# Side-chain swaps in a minibinder for FliW

The starting design was a 92-residue minibinder, modelled with its second and third helices lying against the bacterial flagellar assembly factor FliW. Every structure and binding effect described here was computed, and none was measured.

Target sequence: MLELQTVRFGTIPIQEDKVISFPKGILGFTWNKNYILLPHGENSPFLWLQSAEDGDLAFVVMSPTYVKTDYTIDIEQDVLDELGTDQTEDLEILCIVSIPQGKPEDMTINLLGPIIINARSRCAVQVITDTGKYSHRYPVLAGKNAG

Starting binder: GVRLEITERDIERLLRFLKKLIARLEKRDPRFEKKALKQVRKWEKRAAGDDVDYIALFMEMIQVLQYLMMRFGGDPDFRREFRRLFREYRRQ

Backbone model:
Amino acid sequence: MLELQTVRFGTIPIQEDKVISFPKGILGFTWNKNYILLPHGENSPFLWLQSAEDGDLAFVVMSPTYVKTDYTIDIEQDVLDELGTDQTEDLEILCIVSIPQGKPEDMTINLLGPIIINARSRCAVQVITDTGKYSHRYPVLAGKNAG
Amino acid sequence: GVRLEITERDIERLLRFLKKLIARLEKRDPRFEKKALKQVRKWEKRAAGDDVDYIALFMEMIQVLQYLMMRFGGDPDFRREFRRLFREYRRQ
């Protein structure tokens, strides 16, 4: 079992069967290919997507259905091929959350750039979906942004 | 919502801002700074090429900027440097 020194979690175990491979990396962070998902807290909708290669690199993610229950995307065949499936039902979708320092009530979710995960193949791809349909800066706490 | 419209000039301005901001990380995290500057060079090459996907470039750059603010934005010296560079960026 390998261990990783991380800024946020100290030393954590890296279980090979828990590693998710991003063959193209995450947008803007193409030098990191391997990540693990860690809990953000008890009963939290948030997860940490922690680089398994760089302990300083992690993203907060959540299911977009927490903010849009009917969230759907069309997944192109080349993306399905990279994920190792022909079935969209096998895929999970997570989106990166941005939390402004000192203003967590202004947090946003990137609905335009979903991460698509095939848990069986342990592969994932971040894509850019329909720009006319979803915002890259959608408010997570809609009541605060609407009021 | 508002439709996302990104121009070549938007990309050029954001690239200059991010390049300067990332360069300020040399003393804080020189290993990350070097990797992030390599990413900036890749963006510069893509932006100078043919058939530029400005939305893809914008999404990558904004995702990096949001990460920097989450990771380093608790440091008052970093926030001060960010505000100085952001004022410069707005004037462009």
């Amino acid at each position: 079992m390998l261990e990783l020194q991380t800024v946020r979690f100290g030393t954590i175990p890296i279980q090979e069967d828990k590693v998710i491979s991003f063959p193209k990396g995450i947008l803007g962070f193409t030098w990191n290919k391997n990540y693990i998902l860690l809990p953000h807290g008890e009963n939290s909708p948030f997860l940490w997507l922690q680089s398994a290669e760089d302990g300083d690199l992690a993203f907060v993610v959540m299911s977009p259905t927490y903010v849009k229950t009917d969230y759907t995307i069309d997944i192109e065949q080349d993306v399905l091929d990279e994920l190792g499936t022909d079935q969209t039902e096998d895929l999970e979708i997570l989106c990166i959350v941005s939390i402004p320092q000192g203003k967590p009530e202004d947090m946003t979710i990137n609905l335009l750039g979903p991460i698509i995960i095939n848990a069986r193949s342990r592969c994932a791809v971040q894509v850019i979906t329909d720009t006319g349909k979803y915002s890259h800066r959608y408010p997570v706490l809609a009541g605060k942004n609407a009021g | 919502g508002v439709r996302l419209e990104i121009t070549e000039r938007d990309i050029e301005r954001l690239l200059r801002f991010l390049k300067k901001l990332i360069a300020r990380l040399e003393k804080r995290d020189p290993r990350f700074e070097k990797k992030a500057l390599k990413q900036v060079r890749k963006w510069e090459k893509r932006a100078a090429g043919d058939d530029v996907d400005y939305i893809a470039l914008f999404m990558e750059m904004i995702q990096v900027l949001q990460y920097l603010m989450m990771r380093f934005g608790g440091d008052p010296d970093f926030r001060r440097e960010f505000r100085r560079l952001f004022r410069e960026y707005r004037r462009q």

Helix 2 brought Phe32, Lys35 and Gln39 to the target loop running from Gly28 to Trp31. Along helix 3, Met59 rested on target Leu112, Ile128 and His136, and Gln63 hydrogen-bonded to target Gln126 and the backbone of Leu27. Farther along, the binder's Val64 and Tyr67 met target Phe29, and its Arg71 formed a salt bridge with target Asp56.

## Met70 to Leu

With Met70 to Leu, predicted binding deteriorated versus the running best, which was still the starting design. The helix 3 methionine had only grazed target Ala58, Val60 and Gln101, yet the mutant could not be placed reliably. Branched leucine may have fitted less easily, but such faint contacts did not explain the loss.

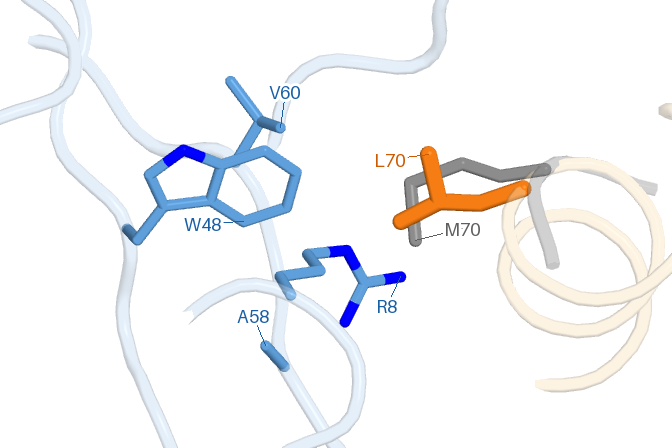
Met70 to Leu near target Arg8, Trp48, Ala58 and Val60, with the old side chain gray, the new one orange and target residues blue. Throughout, dashed lines are the polar contacts of just the one model drawn; the text goes by what most predictions agree on, which may be fewer bonds.

## Arg71 to Glu

For Arg71 to Glu, the predicted direction of binding was essentially flat. This helix 3 position gave up its salt bridge with target Asp56 and formed one with target Arg8. With either charge within reach, one pairing apparently replaced the other. Arg71 stayed.

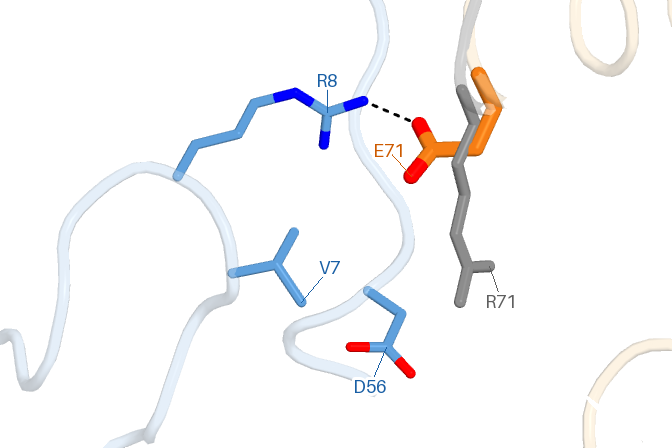
Arg71 to Glu beside target Val7, Arg8 and Asp56.

## Arg13 to Leu and Gln39 to Glu

My read on Arg13 to Leu with Gln39 to Glu: probably a large gain in predicted affinity. Position 13, in helix 1, had no lasting target contact in either form. In helix 2, Glu39 kept the glutamine's contact with target Gly28 and hydrogen bond to Thr30, and also settled against Thr30 and Trp31. The binder's Lys42 gained a hydrogen bond to target Thr30, while its Glu60 left Gly28.

A carboxylate is a good partner for a threonine hydroxyl, though neither swap was tested alone. Both entered the running best.

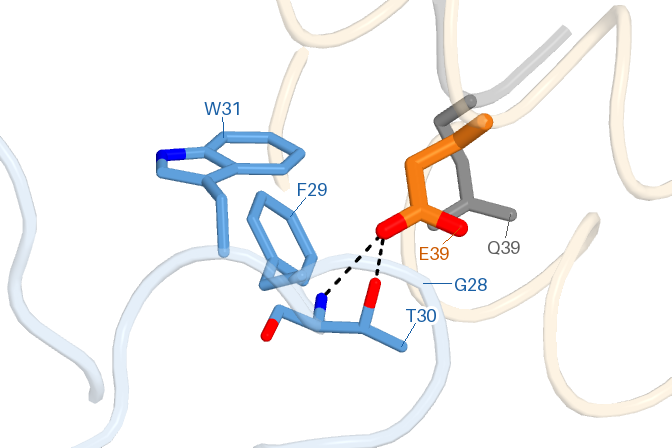
Gln39 to Glu beside target Gly28, Phe29, Thr30 and Trp31.

## Gln63 to Tyr and Met69 to Gln

With Gln63 to Tyr and Met69 to Gln, modelled binding deteriorated sharply, and the mutant's position became uncertain. Gln63 had rested on target Ile96 while bonding to Leu27 and Gln126, whereas Met69 had only brushed target Gln101. I suspected that a bulky ring could not replace the amide, though either helix 3 swap could have contributed.

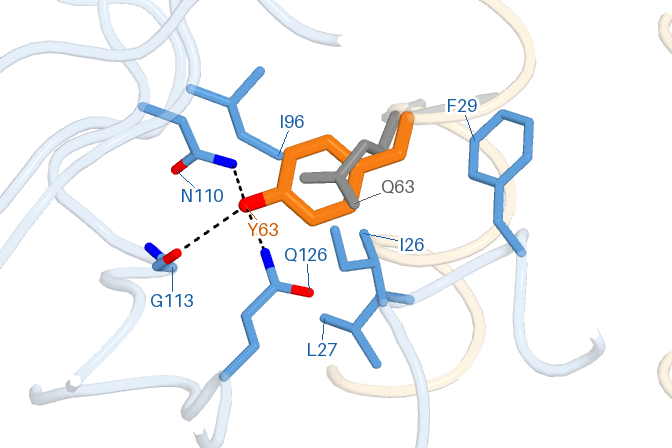
Gln63 to Tyr among target Leu27, Phe29, Ile96 and Gln126.

## Lys35 to Tyr, Phe58 to Asn, Gln63 to Lys and Tyr67 to Leu

Taking Lys35 to Tyr, Phe58 to Asn, Gln63 to Lys and Tyr67 to Leu together, the predicted direction was steeply downward. No dependable arrangement emerged. Lys35 had lain against target Trp31, Phe58 against His136, and Tyr67 against Phe29, Leu57 and Phe59. The swaps removed aromatic surface from helix 3 and replaced the amide of Gln63 with a charged group unable to accept hydrogen bonds. Any of these could have mattered.

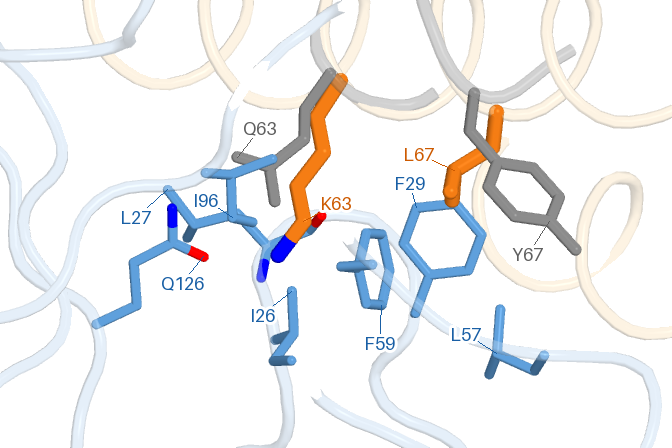
Gln63 to Lys and Tyr67 to Leu, laid onto the earlier design's pose, near target Leu27, Phe29, Leu57 and Gln126.

## Trp43 to Asn, Ala56 to Glu, Gln63 to Arg and Arg71 to Met

My read on Trp43 to Asn, Ala56 to Glu, Gln63 to Arg and Arg71 to Met: probably a large loss in computed affinity. This mutant also lacked a trustworthy placement. The binder's Trp43 and Ala56 had only skimmed target Gly28 and Ile128, respectively. Methionine could not keep the salt bridge to target Asp56, and arginine may have been too long for the site of Gln63, but the effects could not be separated.

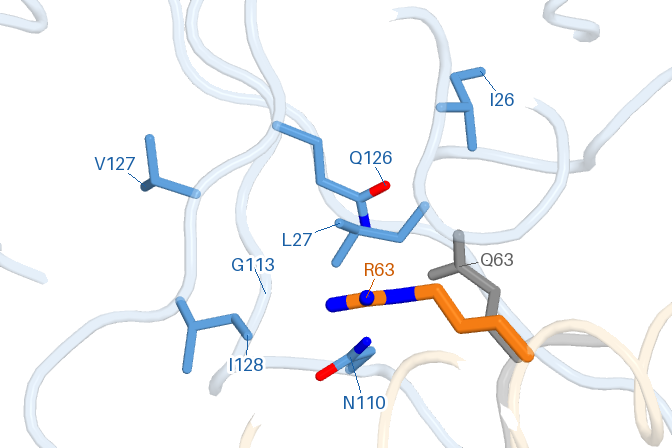
Gln63 to Arg, laid onto the earlier design's pose, near target Leu27, Asn110, Gln126 and Ile128.

## Val64 to Leu

With Val64 to Leu, predicted binding fell below the running best. Valine in helix 3 had fitted against target Gly28 and Phe29, and leucine kept only Phe29. The longer side chain presumably could not nestle as closely against the loop.

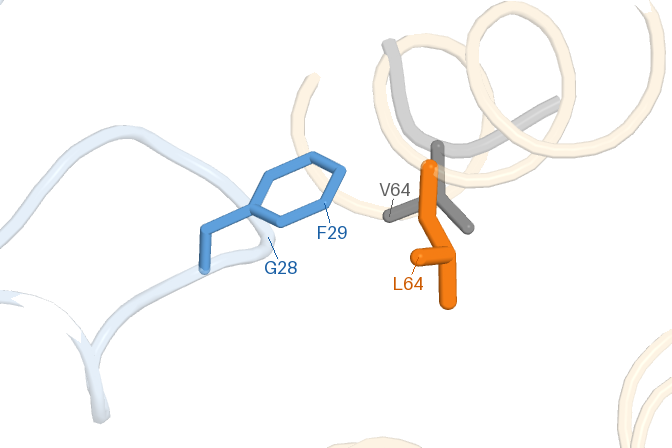
Val64 to Leu against target Gly28 and Phe29.

## Ile62 to Val

For Ile62 to Val, the modelled direction was neither up nor down. Both residues made only glancing contact from helix 3 with target His136, so the missing methyl group seemed to matter little. Ile62 stayed.

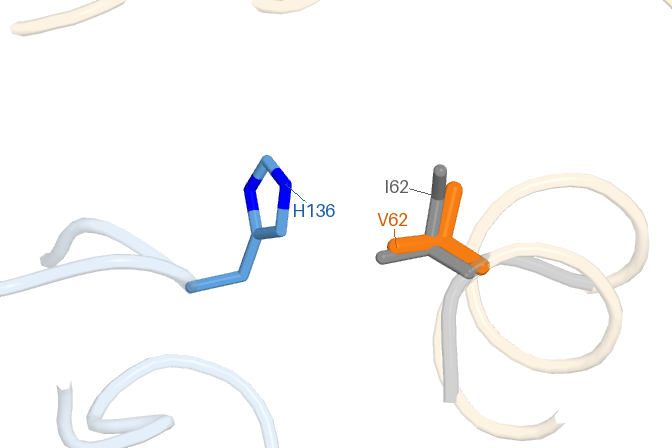
Ile62 to Val near target His136.

## Gly74 to Trp

My read on Gly74 to Trp: probably a gain in predicted affinity. This position lay in the loop after helix 3, and tryptophan, like glycine, only brushed target Gln101. The contacts therefore offered no explanation. Trp74 joined the running best.

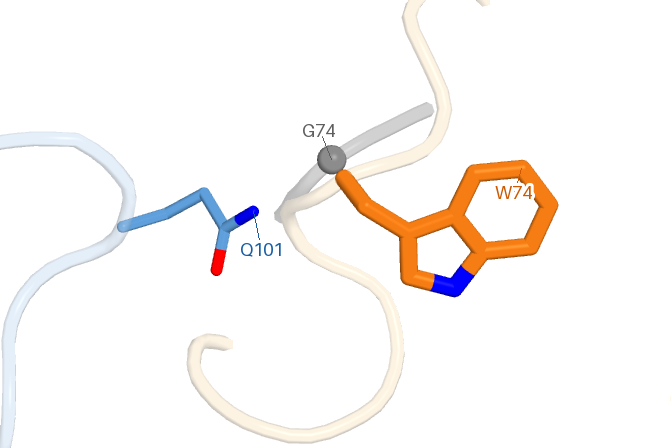
Gly74 to Trp near target Gln101.

## Ile62 to Leu

With Ile62 to Leu, computed binding deteriorated greatly. Leucine made fuller contact with target His136, but the binder's Phe58 lost that histidine and its Gln66 lost target Ser98. Since valine had been tolerated, I inferred that branching farther from the backbone displaced these helix 3 neighbours from their partners.

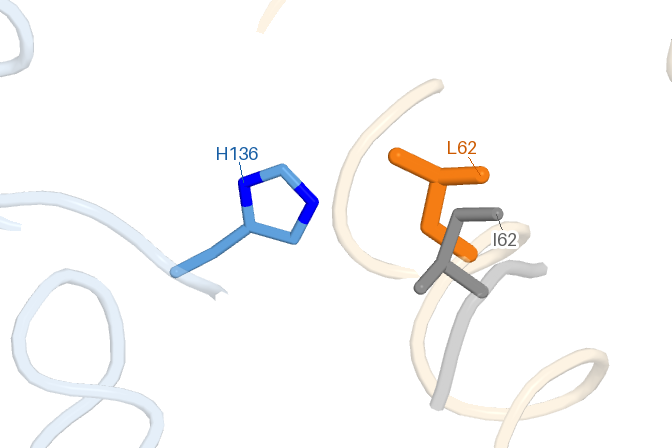
Ile62 to Leu near target His136.

## Met59 to Tyr and Gln63 to Ile

For Met59 to Tyr with Gln63 to Ile, predicted binding went far downward, and the mutant could not be docked with any certainty. A rigid ring replaced the flexible chain lying on target Leu112, Ile128 and His136, while isoleucine could not hydrogen-bond to target Leu27 or Gln126. Crowding, lost bonds or both may have been responsible.

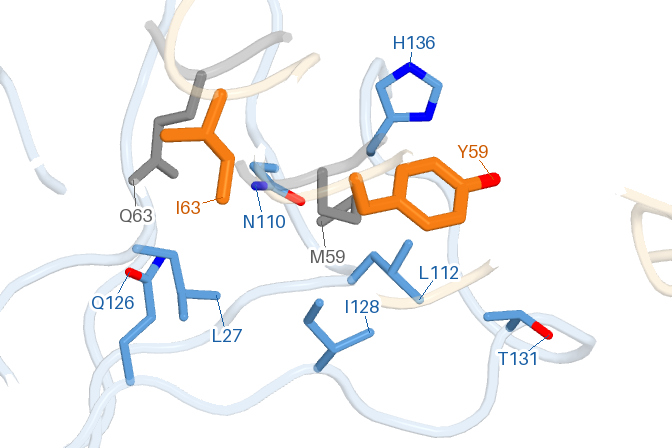
Met59 to Tyr and Gln63 to Ile among target Leu27, Leu112, Gln126, Ile128 and His136.

## Arg3 to Phe

My read on Arg3 to Phe: probably a gain in modelled affinity. Near the binder's N-terminus, arginine had grazed target Thr131 and Gly132, and phenylalanine grazed only Thr131. Elsewhere, the binder's Trp74 now rested on target Gln101. The local contacts did little to explain the gain, but Phe3 was carried forward.

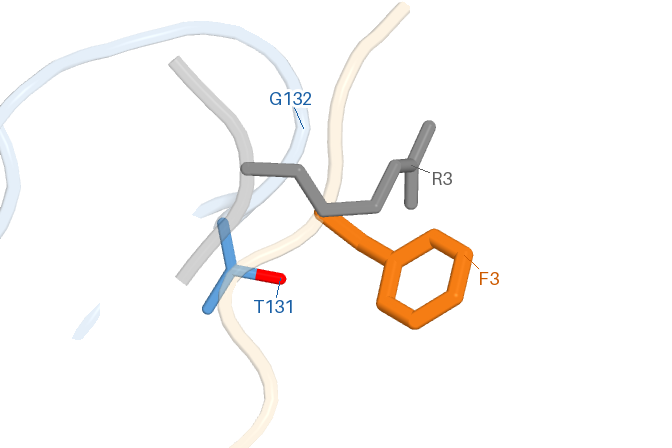
Arg3 to Phe near target Thr131 and Gly132.

## Ala36 to Phe, Lys42 to His, Glu60 to Gly and Tyr67 to Trp

With Ala36 to Phe, Lys42 to His, Glu60 to Gly and Tyr67 to Trp, predicted binding improved over the running best. In helix 2, Phe36 reached target Phe29 and Trp31, where alanine had merely skimmed Trp31, and His42 lost the lysine's faint contact with Thr30. In helix 3, Gly60 gave up most of the glutamate's contact with target Leu27. Trp67 kept target Phe29 and Leu57, but lost Phe59 and the hydrogen bond to the Asp56 backbone.

The binder's Phe32 shifted from target Phe29 to Asp54 and Asp56, and its Arg31 gained a salt bridge to Asp56. Its Met59 left target His136, and its Trp74 eased off Gln101. Added aromatic contact around target Phe29 and Trp31 plausibly outweighed the losses, though no single swap could be credited. All four were kept.

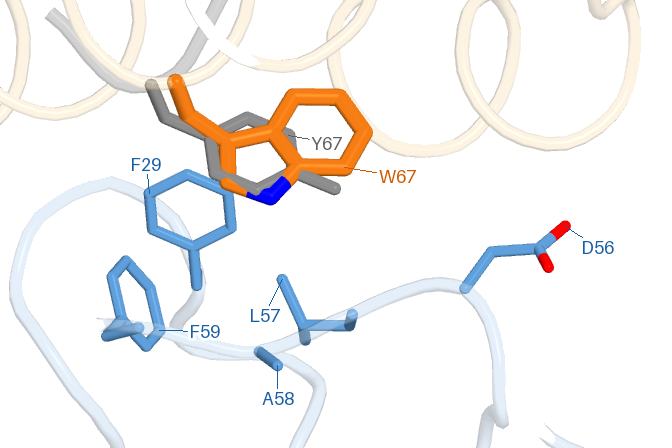
Tyr67 to Trp beside target Phe29, Asp56, Leu57 and Phe59.

## Met59 to Leu and Val64 to Ser

For Met59 to Leu with Val64 to Ser, the computed direction of binding was downward. Leu59 kept target Leu112 and Ile128 and picked up His136, but lost Leu27 and Asn110. Ser64 traded valine's nonpolar fit on target Gly28 and Phe29 for a hydrogen bond to the Gly28 backbone. New contacts from the binder's Lys35 to target Asp54, and from its Glu39 to Gly28 and Phe29, apparently did not compensate.

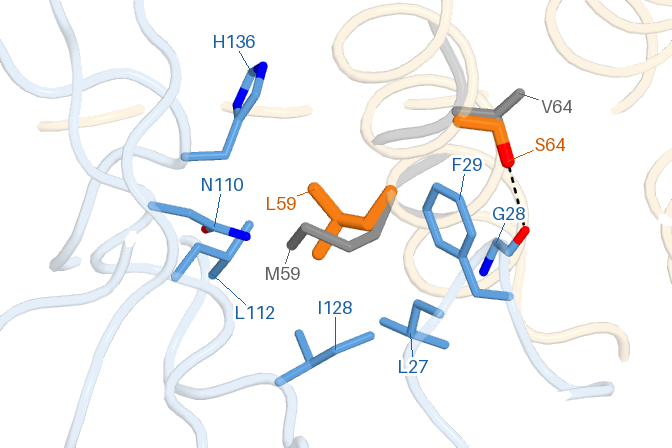
Met59 to Leu and Val64 to Ser near target Leu27, Gly28, Phe29, Leu112 and Ile128.

## Val64 to Ser

My read on Val64 to Ser alone: probably a loss in predicted affinity. The same new contacts appeared at binder positions 35, 39 and 64, while the binder's Arg31 lost its salt bridge to target Asp54 and its Phe58 left His136. Serine thus sufficed for a loss, leaving the effect of Leu59 unresolved. Considering leucine at 64 too, I inferred that this site preferred something both compact and nonpolar.

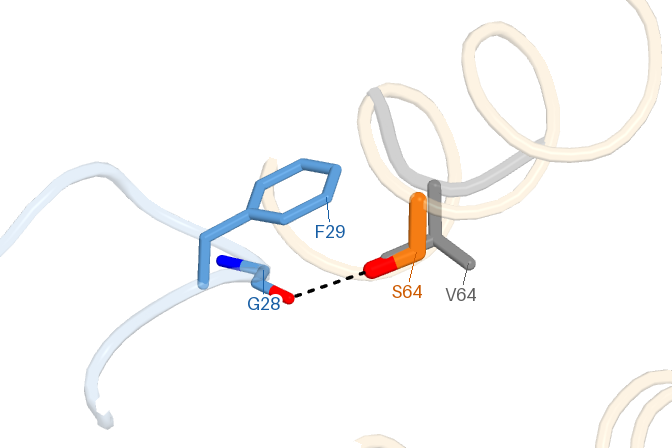
Val64 to Ser against target Gly28 and Phe29.

## Leu4 to Val, Glu39 to Tyr, Gln66 to Arg and Arg71 to Ala

With Leu4 to Val, Glu39 to Tyr, Gln66 to Arg and Arg71 to Ala, modelled binding deteriorated severely. Val4 lost the leucine's light contacts with the target. Tyr39 abandoned target Gly28 and Thr30 for Phe29 and Trp31, hydrogen-bonding to the latter. Arg66 bonded to target His136 but approached the like charge of Arg137, and Ala71 could not pair with target Asp56.

The binder's Lys35 gained salt bridges to target Asp54 and Asp56, while its Arg31 lost Asp54. Repulsion and lost partners may have outweighed the new bonds, with no one swap clearly responsible.

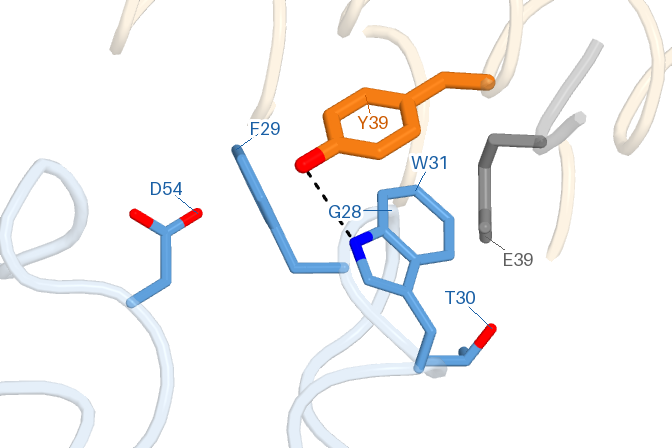
Glu39 to Tyr beside target Gly28, Phe29, Thr30, Trp31 and Asp54.

## Lys35 to Ser and Glu39 to Gln

For Lys35 to Ser with Glu39 to Gln, predicted binding moved downward. Ser35 still touched target Trp31. Gln39 still hydrogen-bonded to target Thr30, now to its backbone as well, and leaned on Trp31 in place of Thr30. These contacts did not explain the loss. It was consistent with a preference for glutamate at 39, but removing lysine near target Asp54 could also have mattered.

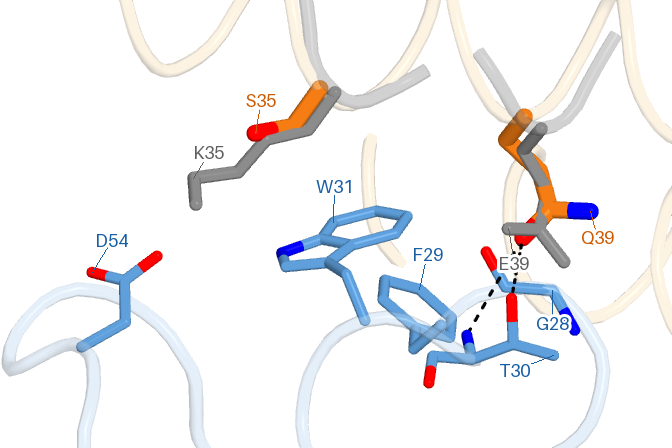
Lys35 to Ser and Glu39 to Gln near target Gly28, Thr30, Trp31 and Asp54.

## The final design and what FliW wanted

The overall best carried Phe3, Leu13, Phe36, Glu39, His42, Gly60, Trp67 and Trp74. It was predicted to bind far better than the start, with a confidently modelled interface.

Final binder: GVFLEITERDIELLLRFLKKLIARLEKRDPRFEKKFLKEVRHWEKRAAGDDVDYIALFMGMIQVLQWLMMRFGWDPDFRREFRRLFREYRRQ

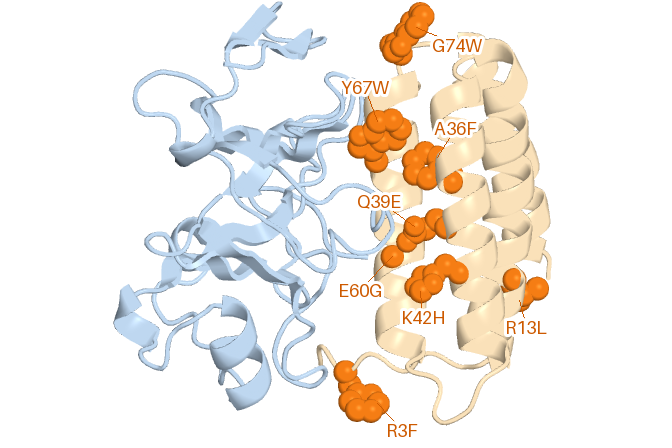
The final complex, with the target pale blue, the binder pale orange and side chains that differ from the start as orange spheres.

The predictions favored a binder that covered the target's Gly28 to Trp31 loop, with aromatics at 32, 36 and 67, compact valine at 64, and glutamate at 39 bonding to target Thr30. Only the valine among these was tested alone. Along helix 3, they favored keeping Phe58 on target His136, flexible Met59 on Leu112 and Ile128, and Gln63 bonding to Leu27, Asn110 and Gln126. Every mutant that replaced Gln63 fared far worse, although each carried other swaps.

At the edges, the binder's Arg31 and Arg71 complemented target Asp54 and Asp56, though glutamate served about as well at 71. Phe3 and Trp74 each helped in the models, for unclear reasons. The predictions argued against leucine at 62, 64 or 70, against serine at 64, and against trading a close fit for an extra hydrogen bond.